# Side-chain replacements in a minibinder against ribose-5-phosphate isomerase

The starting design was a helical minibinder of 81 residues, modelled against a largely helical surface of ribose-5-phosphate isomerase from Alphaproteobacteria.

Target sequence: MNKNVSKIYIASDHRGVGLKLYLIEMLAADGYQVVNLGTDDPNTPVDFPDVAANVANAMENDKKSRGILICGTGAGIMIAANRYRHIRASRCERPEQARDDRFHDDINVLALAADDIDIEMAFVVAQTFLESPFDDCERRVRRIQKMS

Starting design: FEKFDRKRHRLMRLFQRIVAAGPDSPEDKEARKLHAAYLRALRDAYFSGSEEDAAALRRANRIVERASRRLLREARRRAGL

Predicted structure:
Amino acid sequence: MNKNVSKIYIASDHRGVGLKLYLIEMLAADGYQVVNLGTDDPNTPVDFPDVAANVANAMENDKKSRGILICGTGAGIMIAANRYRHIRASRCERPEQARDDRFHDDINVLALAADDIDIEMAFVVAQTFLESPFDDCERRVRRIQKMS
Amino acid sequence: FEKFDRKRHRLMRLFQRIVAAGPDSPEDKEARKLHAAYLRALRDAYFSGSEEDAAALRRANRIVERASRRLLREARRRAGL
Repeated sequence: MNKNVSKIYIASDHRGVGLKLYLIEMLAADGYQVVNLGTDDPNTPVDFPDVAANVANAMENDKKSRGILICGTGAGIMIAANRYRHIRASRCERPEQARDDRFHDDINVLALAADDIDIEMAFVVAQTFLESPFDDCERRVRRIQKMS
Repeated sequence: FEKFDRKRHRLMRLFQRIVAAGPDSPEDKEARKLHAAYLRALRDAYFSGSEEDAAALRRANRIVERASRRLLREARRRAGL
């Protein structure tokens, strides 16, 4: 586990509840402090922008925190999260995507597609996201500052 | 990654059976740790492609399967099954 990560805020819409609960258990077993921000009932629909807002608001004052957002396709929740200036969210299906987006773009939120990703691959992608470094050279820091 | 799918699915089924026999039991908690360690070995093999990491994954498979079968027996005994 990466000790530089202070907390993981995890949330999903109703389609992502099963994957979310699996990841909470597995990440806690991996030594992370995991904060579940709902939803927990797969039978009660919720709107992914509200889910993204809950995570973004929780992360606002903690640069060492990370977010994991789950919906059916992952695309909408990623788009919603990226409306917040302190959030850099990326939907990843494969471990190398998470590694590269950390390295190049300092993503702090991982989006997952519950409908598409194998549940064990989702854990491998999440581990990769949490453990991969950012390459904080001058040009990358400068580019990120322009988006903030 | 495909050549590990049958073994990975077998380990996942064992994990699910342990949880079903004793949710939140000591066996459940240990099984989660074993499953996480196995998936870390899988990740290492995925990124490197080396024979060394593939051999380590094969060892992890054997260790986790043996431990999981033991944990399932213990969980069922605790539950009176």

The binder's second helix supplied most of the interface. Its Ala36 and Leu39 lay against target Phe123, its Arg40 and Arg43 formed salt bridges with target Glu131, and its Tyr46 and Phe47 covered target Pro95 and Glu96. From the first helix, Arg8 and Met12 reached target Glu120.

All structures and outcomes described here were computational predictions, and none was measured.

## 1. Positions 8 and 39

The first variant carried tyrosine in place of Arg8 and arginine in place of Leu39. Arg8 had formed salt bridges with target Asp118 and Glu120, while Leu39 had rested against Glu120 and Phe123. The pair was predicted to compromise affinity, and the starting design remained the running best.

The variant could not be placed reliably on the target. Lost charge pairing or a new charge in a partly nonpolar site could each have been responsible.

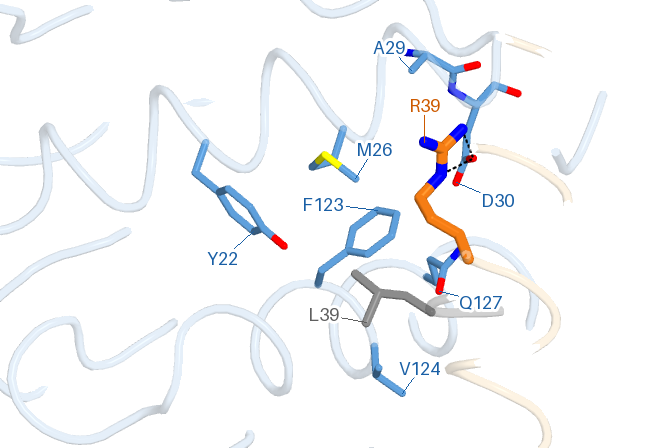
Arginine (orange) in place of binder Leu39 (gray), with target residues in blue, including Met26, Phe123 and Val124. Here and below, any dashes link polar atoms that lie close in one sampled model; a bond that most other predictions lack is treated as absent in the text.

## 2. Positions 1 and 12

Methionine was put in place of Phe1, and histidine in place of Met12. The terminal Phe1 had touched target Met121, and Met12 had lain against target Tyr22 and Glu120. Taken together, the replacements appeared to favor predicted binding, and both entered the running best.

Met1 made no persistent contact, whereas His12 lay against target Glu120 and hydrogen-bonded to it. A polar partner for that carboxylate was a plausible benefit, although the two replacements were not separated.

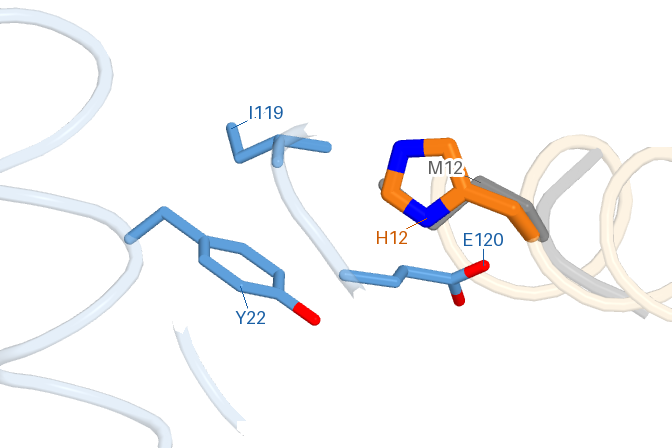
Histidine in place of binder Met12, with target Tyr22, Ile119 and Glu120.

## 3. Position 12

This variant had phenylalanine in place of His12, the hydrogen-bond partner of target Glu120. The prediction was a far worse binder, and histidine was retained.

No dependable binding arrangement emerged. Phenylalanine offers a ring without histidine's polar nitrogens, suggesting that aromatic bulk alone did not suit this site.

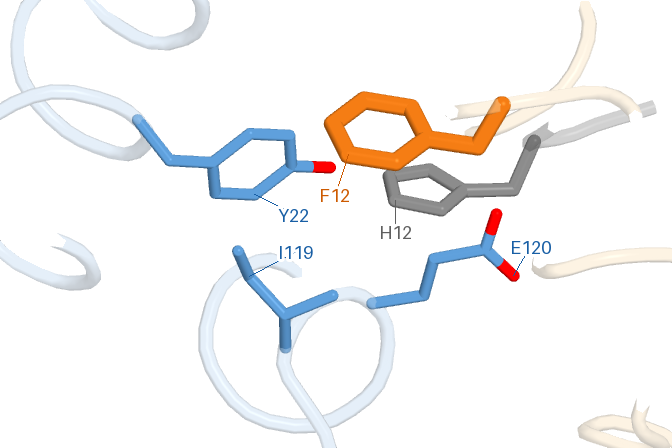
Phenylalanine in place of binder His12, with target Tyr22, Ile119 and Glu120.

## 4. Position 47

Leucine was introduced in place of Phe47, which had contacted target Pro95, Glu96, Arg99 and Thr128 from the end of the second helix. The replacement was expected to raise affinity and was carried forward.

Leu47 still met Pro95, Glu96 and Arg99, and a backbone hydrogen bond to Arg99 appeared. The smaller side chain may have let the helix settle more comfortably while preserving nonpolar contact.

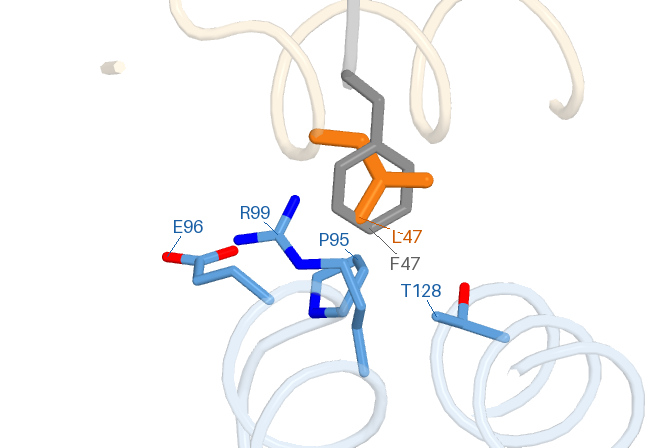
Leucine in place of binder Phe47, with target Pro95, Glu96, Arg99 and Thr128.

## 5. Position 38

Arginine in place of Tyr38 altered a second-helix residue that had only grazed target Glu120. Its computed effect on binding was favorable, and the variant became the running best.

Arg38 formed a salt bridge with Glu120, probably turning a marginal contact into useful charge pairing. Elsewhere, binder Arg32 picked up contact with target Met26, and binder Tyr46 with target Glu96.

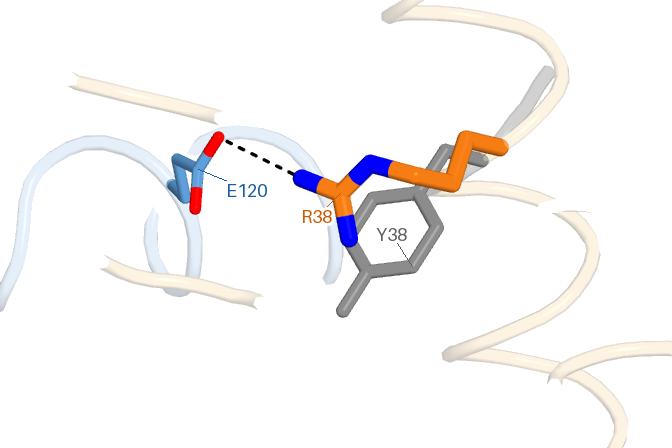
Arginine in place of binder Tyr38, with target Glu120 and the earlier binder superimposed on the new pose.

## 6. Position 42

Tyrosine was put in place of Leu42, which had scarcely reached target Val124 from the second helix. In its presence, predicted binding appeared greatly enhanced, and it joined the running best.

Tyr42 lay against both Met121 and Val124 of the target, while binder Arg43 regained contact with target Gln127. The larger ring probably covered a hydrophobic patch that leucine had been too short to occupy.

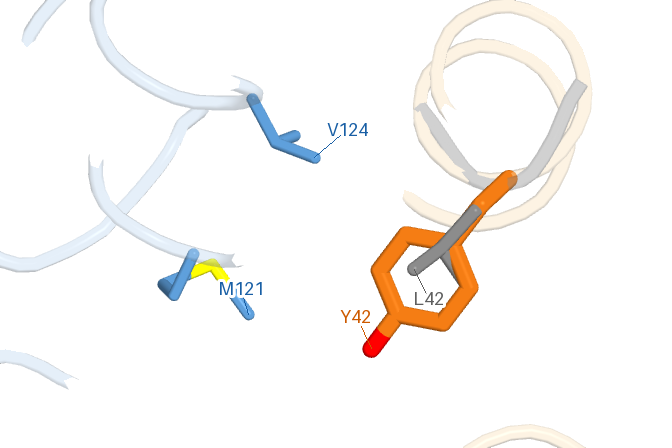
Tyrosine in place of binder Leu42, with target Met121 and Val124.

## 7. Position 42

The next variant carried arginine in place of Tyr42, whose ring had covered target Met121 and Val124. The replacement was predicted to compromise affinity severely, so tyrosine stayed.

The complex could not be modelled with confidence. Length alone seemed insufficient, and a flexible, charged side chain was probably a poor match for these nonpolar neighbors.

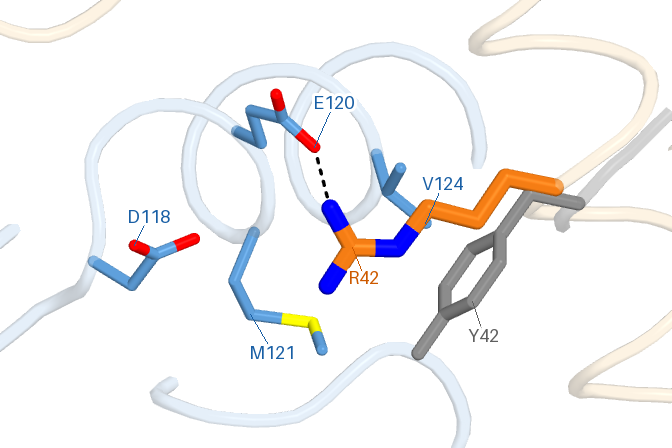
Arginine in place of binder Tyr42, with target Asp118, Glu120, Met121 and Val124.

## 8. Position 8

Glutamine was introduced in place of Arg8, the salt-bridge partner of target Asp118 and Glu120. Taken on its own, it appeared to disfavor modelled binding and was not kept.

Gln8 only brushed Glu120, and binder Arg32 and Leu47 lost contact with target Met26 and Glu96, respectively. The shorter, neutral amide presumably lacked the reach and charge to engage the acidic pair.

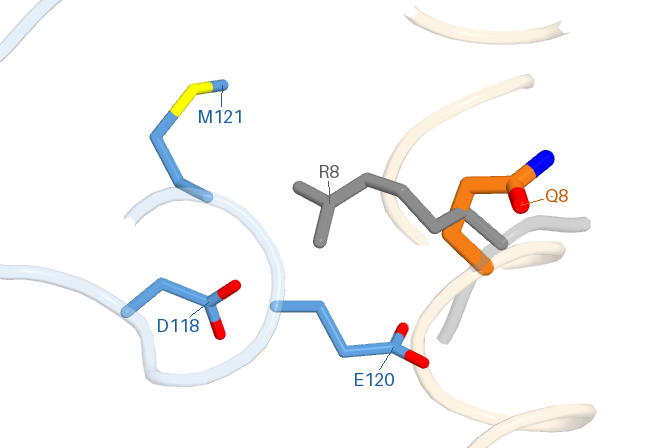
Glutamine in place of binder Arg8, with target Asp118, Glu120 and Met121.

## 9. Positions 12 and 39

Glutamate in place of His12 was combined with phenylalanine in place of Leu39. In the running best, His12 touched target Ile119 and hydrogen-bonded to Glu120, while Leu39 met target Glu120, Phe123 and Val124. The result was a worse predicted binder, and neither replacement was retained.

Glu12 brought a negative charge close to target Glu120, and Phe39 added contact with target Met26. Backbone hydrogen bonds to target Gln127 appeared, but binder Arg8 lost its salt bridge to Asp118, Arg38 its bridge to Glu120, and Tyr42 its contact with Met121. Repulsion, a shift caused by the larger ring, or both may have contributed.

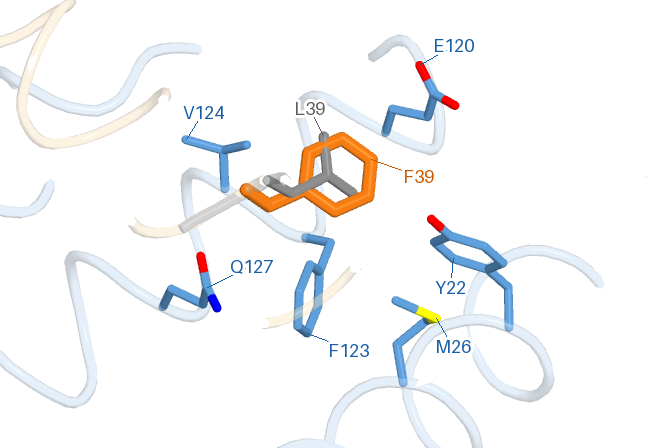
Phenylalanine in place of binder Leu39, with target Met26, Glu120, Phe123 and Val124.

## 10. Position 47

Aspartate was put in place of Leu47, which by then rested on target Pro95 and Glu96. It was expected to lower affinity sharply, and the running best was unchanged.

No credible pose was obtained. A carboxylate here would probably have sacrificed nonpolar contact with Pro95 while repelling Glu96.

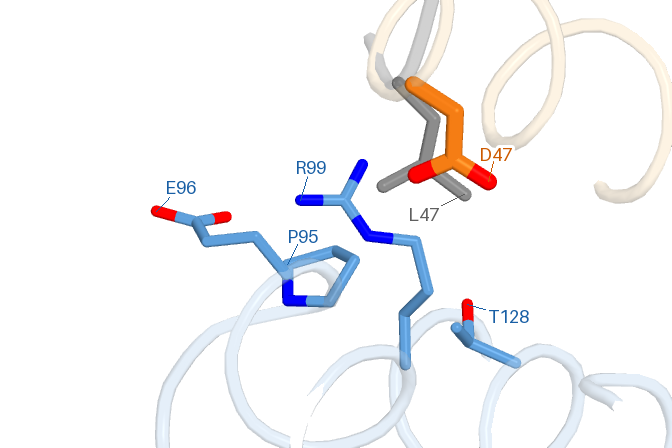
Aspartate in place of binder Leu47, superimposed on the earlier design's pose, with target Pro95, Glu96, Arg99 and Thr128.

## 11. Positions 8 and 38

This variant had glutamate in place of Arg8 and leucine in place of Arg38. Both arginines had paired with target Glu120, and Arg8 also with Asp118. The computed effect on binding was strongly unfavorable, and the variant was set aside.

Glu8 hardly reached Glu120, and Leu38 had no lasting contact. Binder Phe4 moved onto target Glu120 and Met121, but this apparently could not offset the missing salt bridges. The share of each replacement remained unresolved.

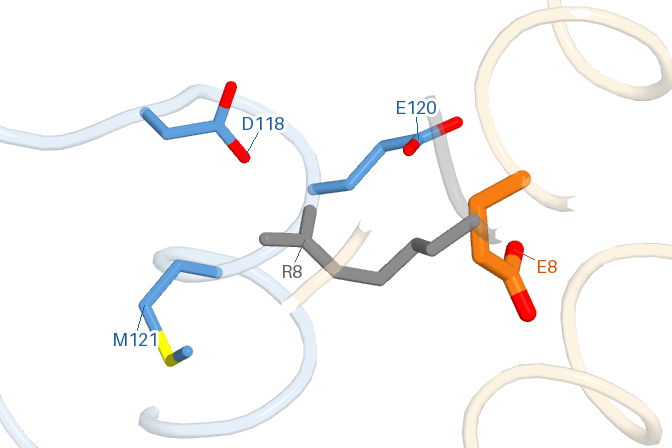
Glutamate in place of binder Arg8, with target Asp118, Glu120 and Met121.

## 12. Positions 15 and 64

Tyrosine in place of Phe15 accompanied threonine in place of Val64. Phe15, on the first helix, had skimmed target Tyr22 and Met26, while Val64, on the third, had no regular target contact. With both present, predicted binding appeared essentially unaffected, and neither was adopted.

Tyr15 added only a faint contact with target Glu25, and Thr64 stayed uninvolved. Both changes were probably too conservative and peripheral to matter.

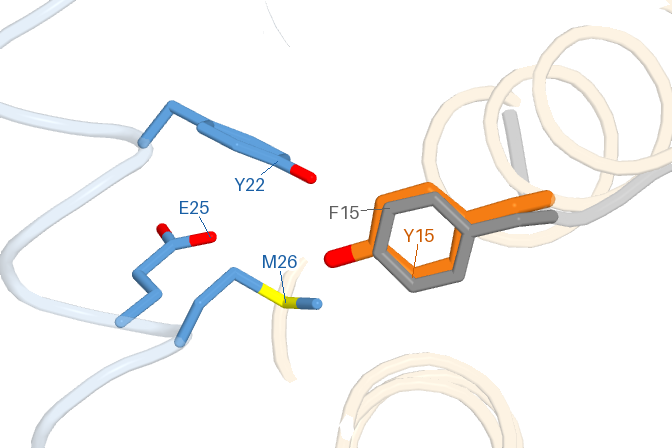
Tyrosine in place of binder Phe15, with target Tyr22, Glu25 and Met26.

## 13. Positions 15 and 39

Alanine in place of Phe15 was paired with phenylalanine in place of Leu39. Phe15 had lightly touched target Tyr22 and Met26, and Leu39 had sat against target Glu120, Phe123 and Val124. The combination was predicted to compromise affinity heavily and was dropped.

Ala15 fell out of contact, while Phe39 again reached target Met26. Backbone hydrogen bonds to target Gln127 reappeared, and binder Tyr42 again lost target Met121. This recurrence suggested that Phe39 displaced the second helix, although removing the ring at position 15 may also have been costly.

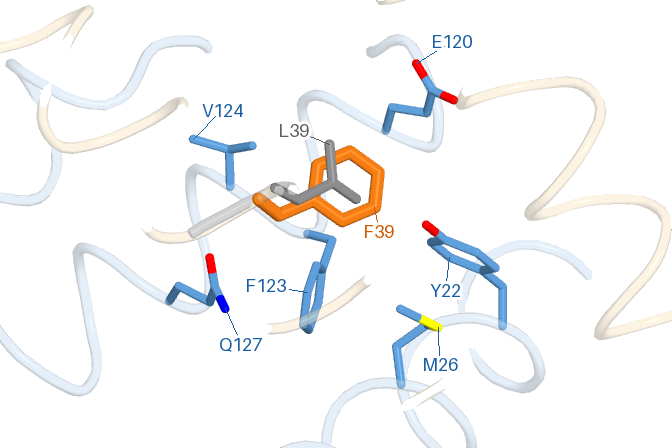
Phenylalanine in place of binder Leu39, with target Met26, Phe123, Val124 and Gln127.

## 14. Position 15

Tyrosine in place of Phe15, which bordered target Tyr22 and Met26, was next examined singly. On its own, it appeared roughly neutral for predicted binding, and phenylalanine stayed.

Tyr15 made only glancing contacts with target Tyr22, Glu25 and Met26, so its hydroxyl seemed to find no useful partner.

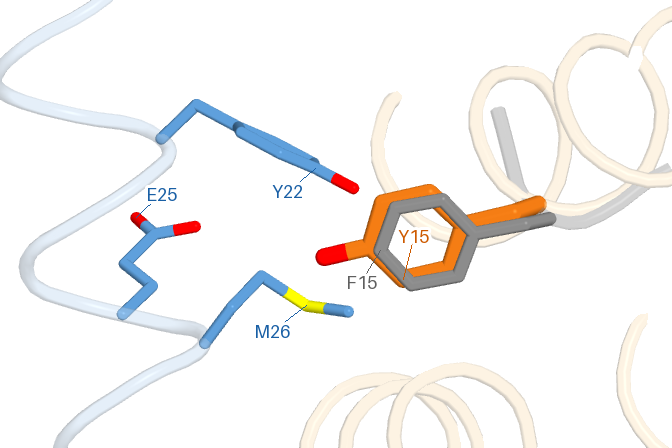
Tyrosine in place of binder Phe15, with target Tyr22, Glu25 and Met26.

## 15. Position 9

Arginine was introduced in place of His9, a first-helix residue on the fringe of target Asp118 and Glu120. The prediction was no appreciable change in binding, and the running best stood.

Arg9 merely grazed Glu120 and formed no salt bridge. A positive charge near the acidic patch apparently offered little unless positioned to pair with it.

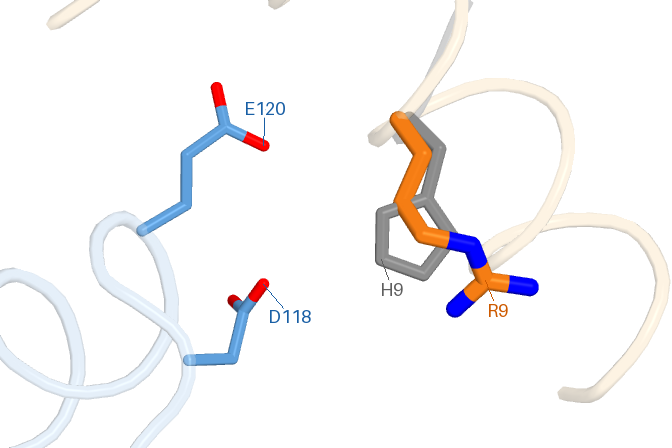
Arginine in place of binder His9, with target Asp118 and Glu120.

## 16. Position 65

Arginine in place of Glu65 reversed a third-helix charge that had made no sustained contact with the target. It was expected to leave affinity largely intact and was not carried forward.

Arg65 likewise stayed clear of the target, which probably explained the indifference.

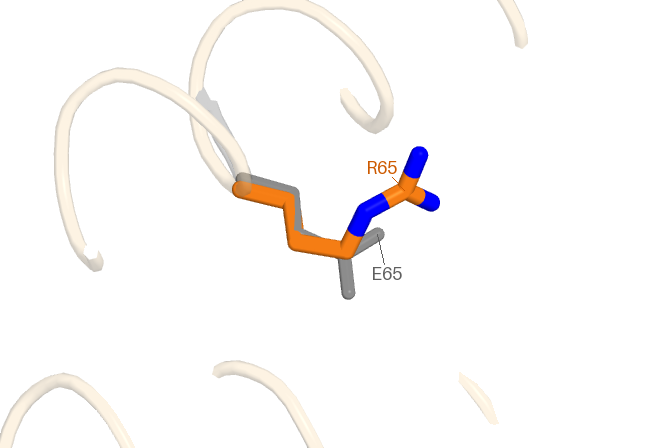
Arginine in place of binder Glu65, with no target residue near enough to be drawn.

## The best design and the target's preferences

The best design overall was variant 6, which carried Met1, His12, Arg38, Tyr42 and Leu47. Its interface was modelled confidently, and its predicted binding was far better than that of the start.

Final design: MEKFDRKRHRLHRLFQRIVAAGPDSPEDKEARKLHAARLRAYRDAYLSGSEEDAAALRRANRIVERASRRLLREARRRAGL

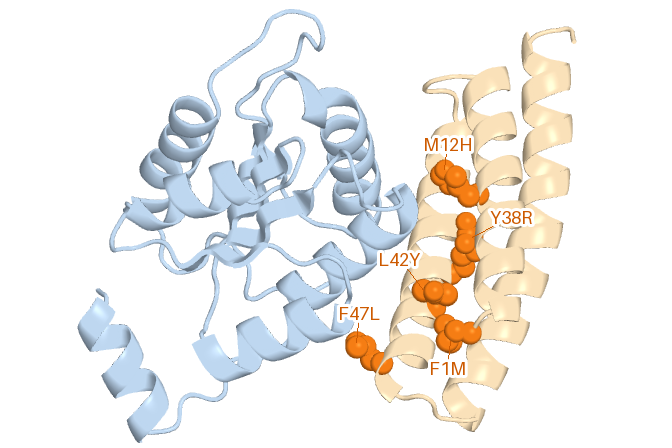
The final complex, with the target in pale blue, the binder in pale orange and side chains differing from the start as orange spheres.

The predictions favored surrounding target Glu120 with positive charges and hydrogen-bond partners: arginine at binder positions 8 and 38, and histidine at 12. Along the second helix, they favored tyrosine at 42 over target Met121 and Val124, and leucine at 47 against target Pro95. Leucine at 39 remained preferred beside target Phe123, although its alternatives were tested only in pairs. Binder Arg40, Arg43 and Tyr46 also carried the interface, engaging acidic target residues, but were never varied.

The predictions argued against removing the charge at position 8, placing phenylalanine at 12, or introducing arginine at 42 or aspartate at 47. Paired replacements also cautioned, less directly, against acidic side chains near target Glu120, added bulk at 39 and loss of the ring at 15.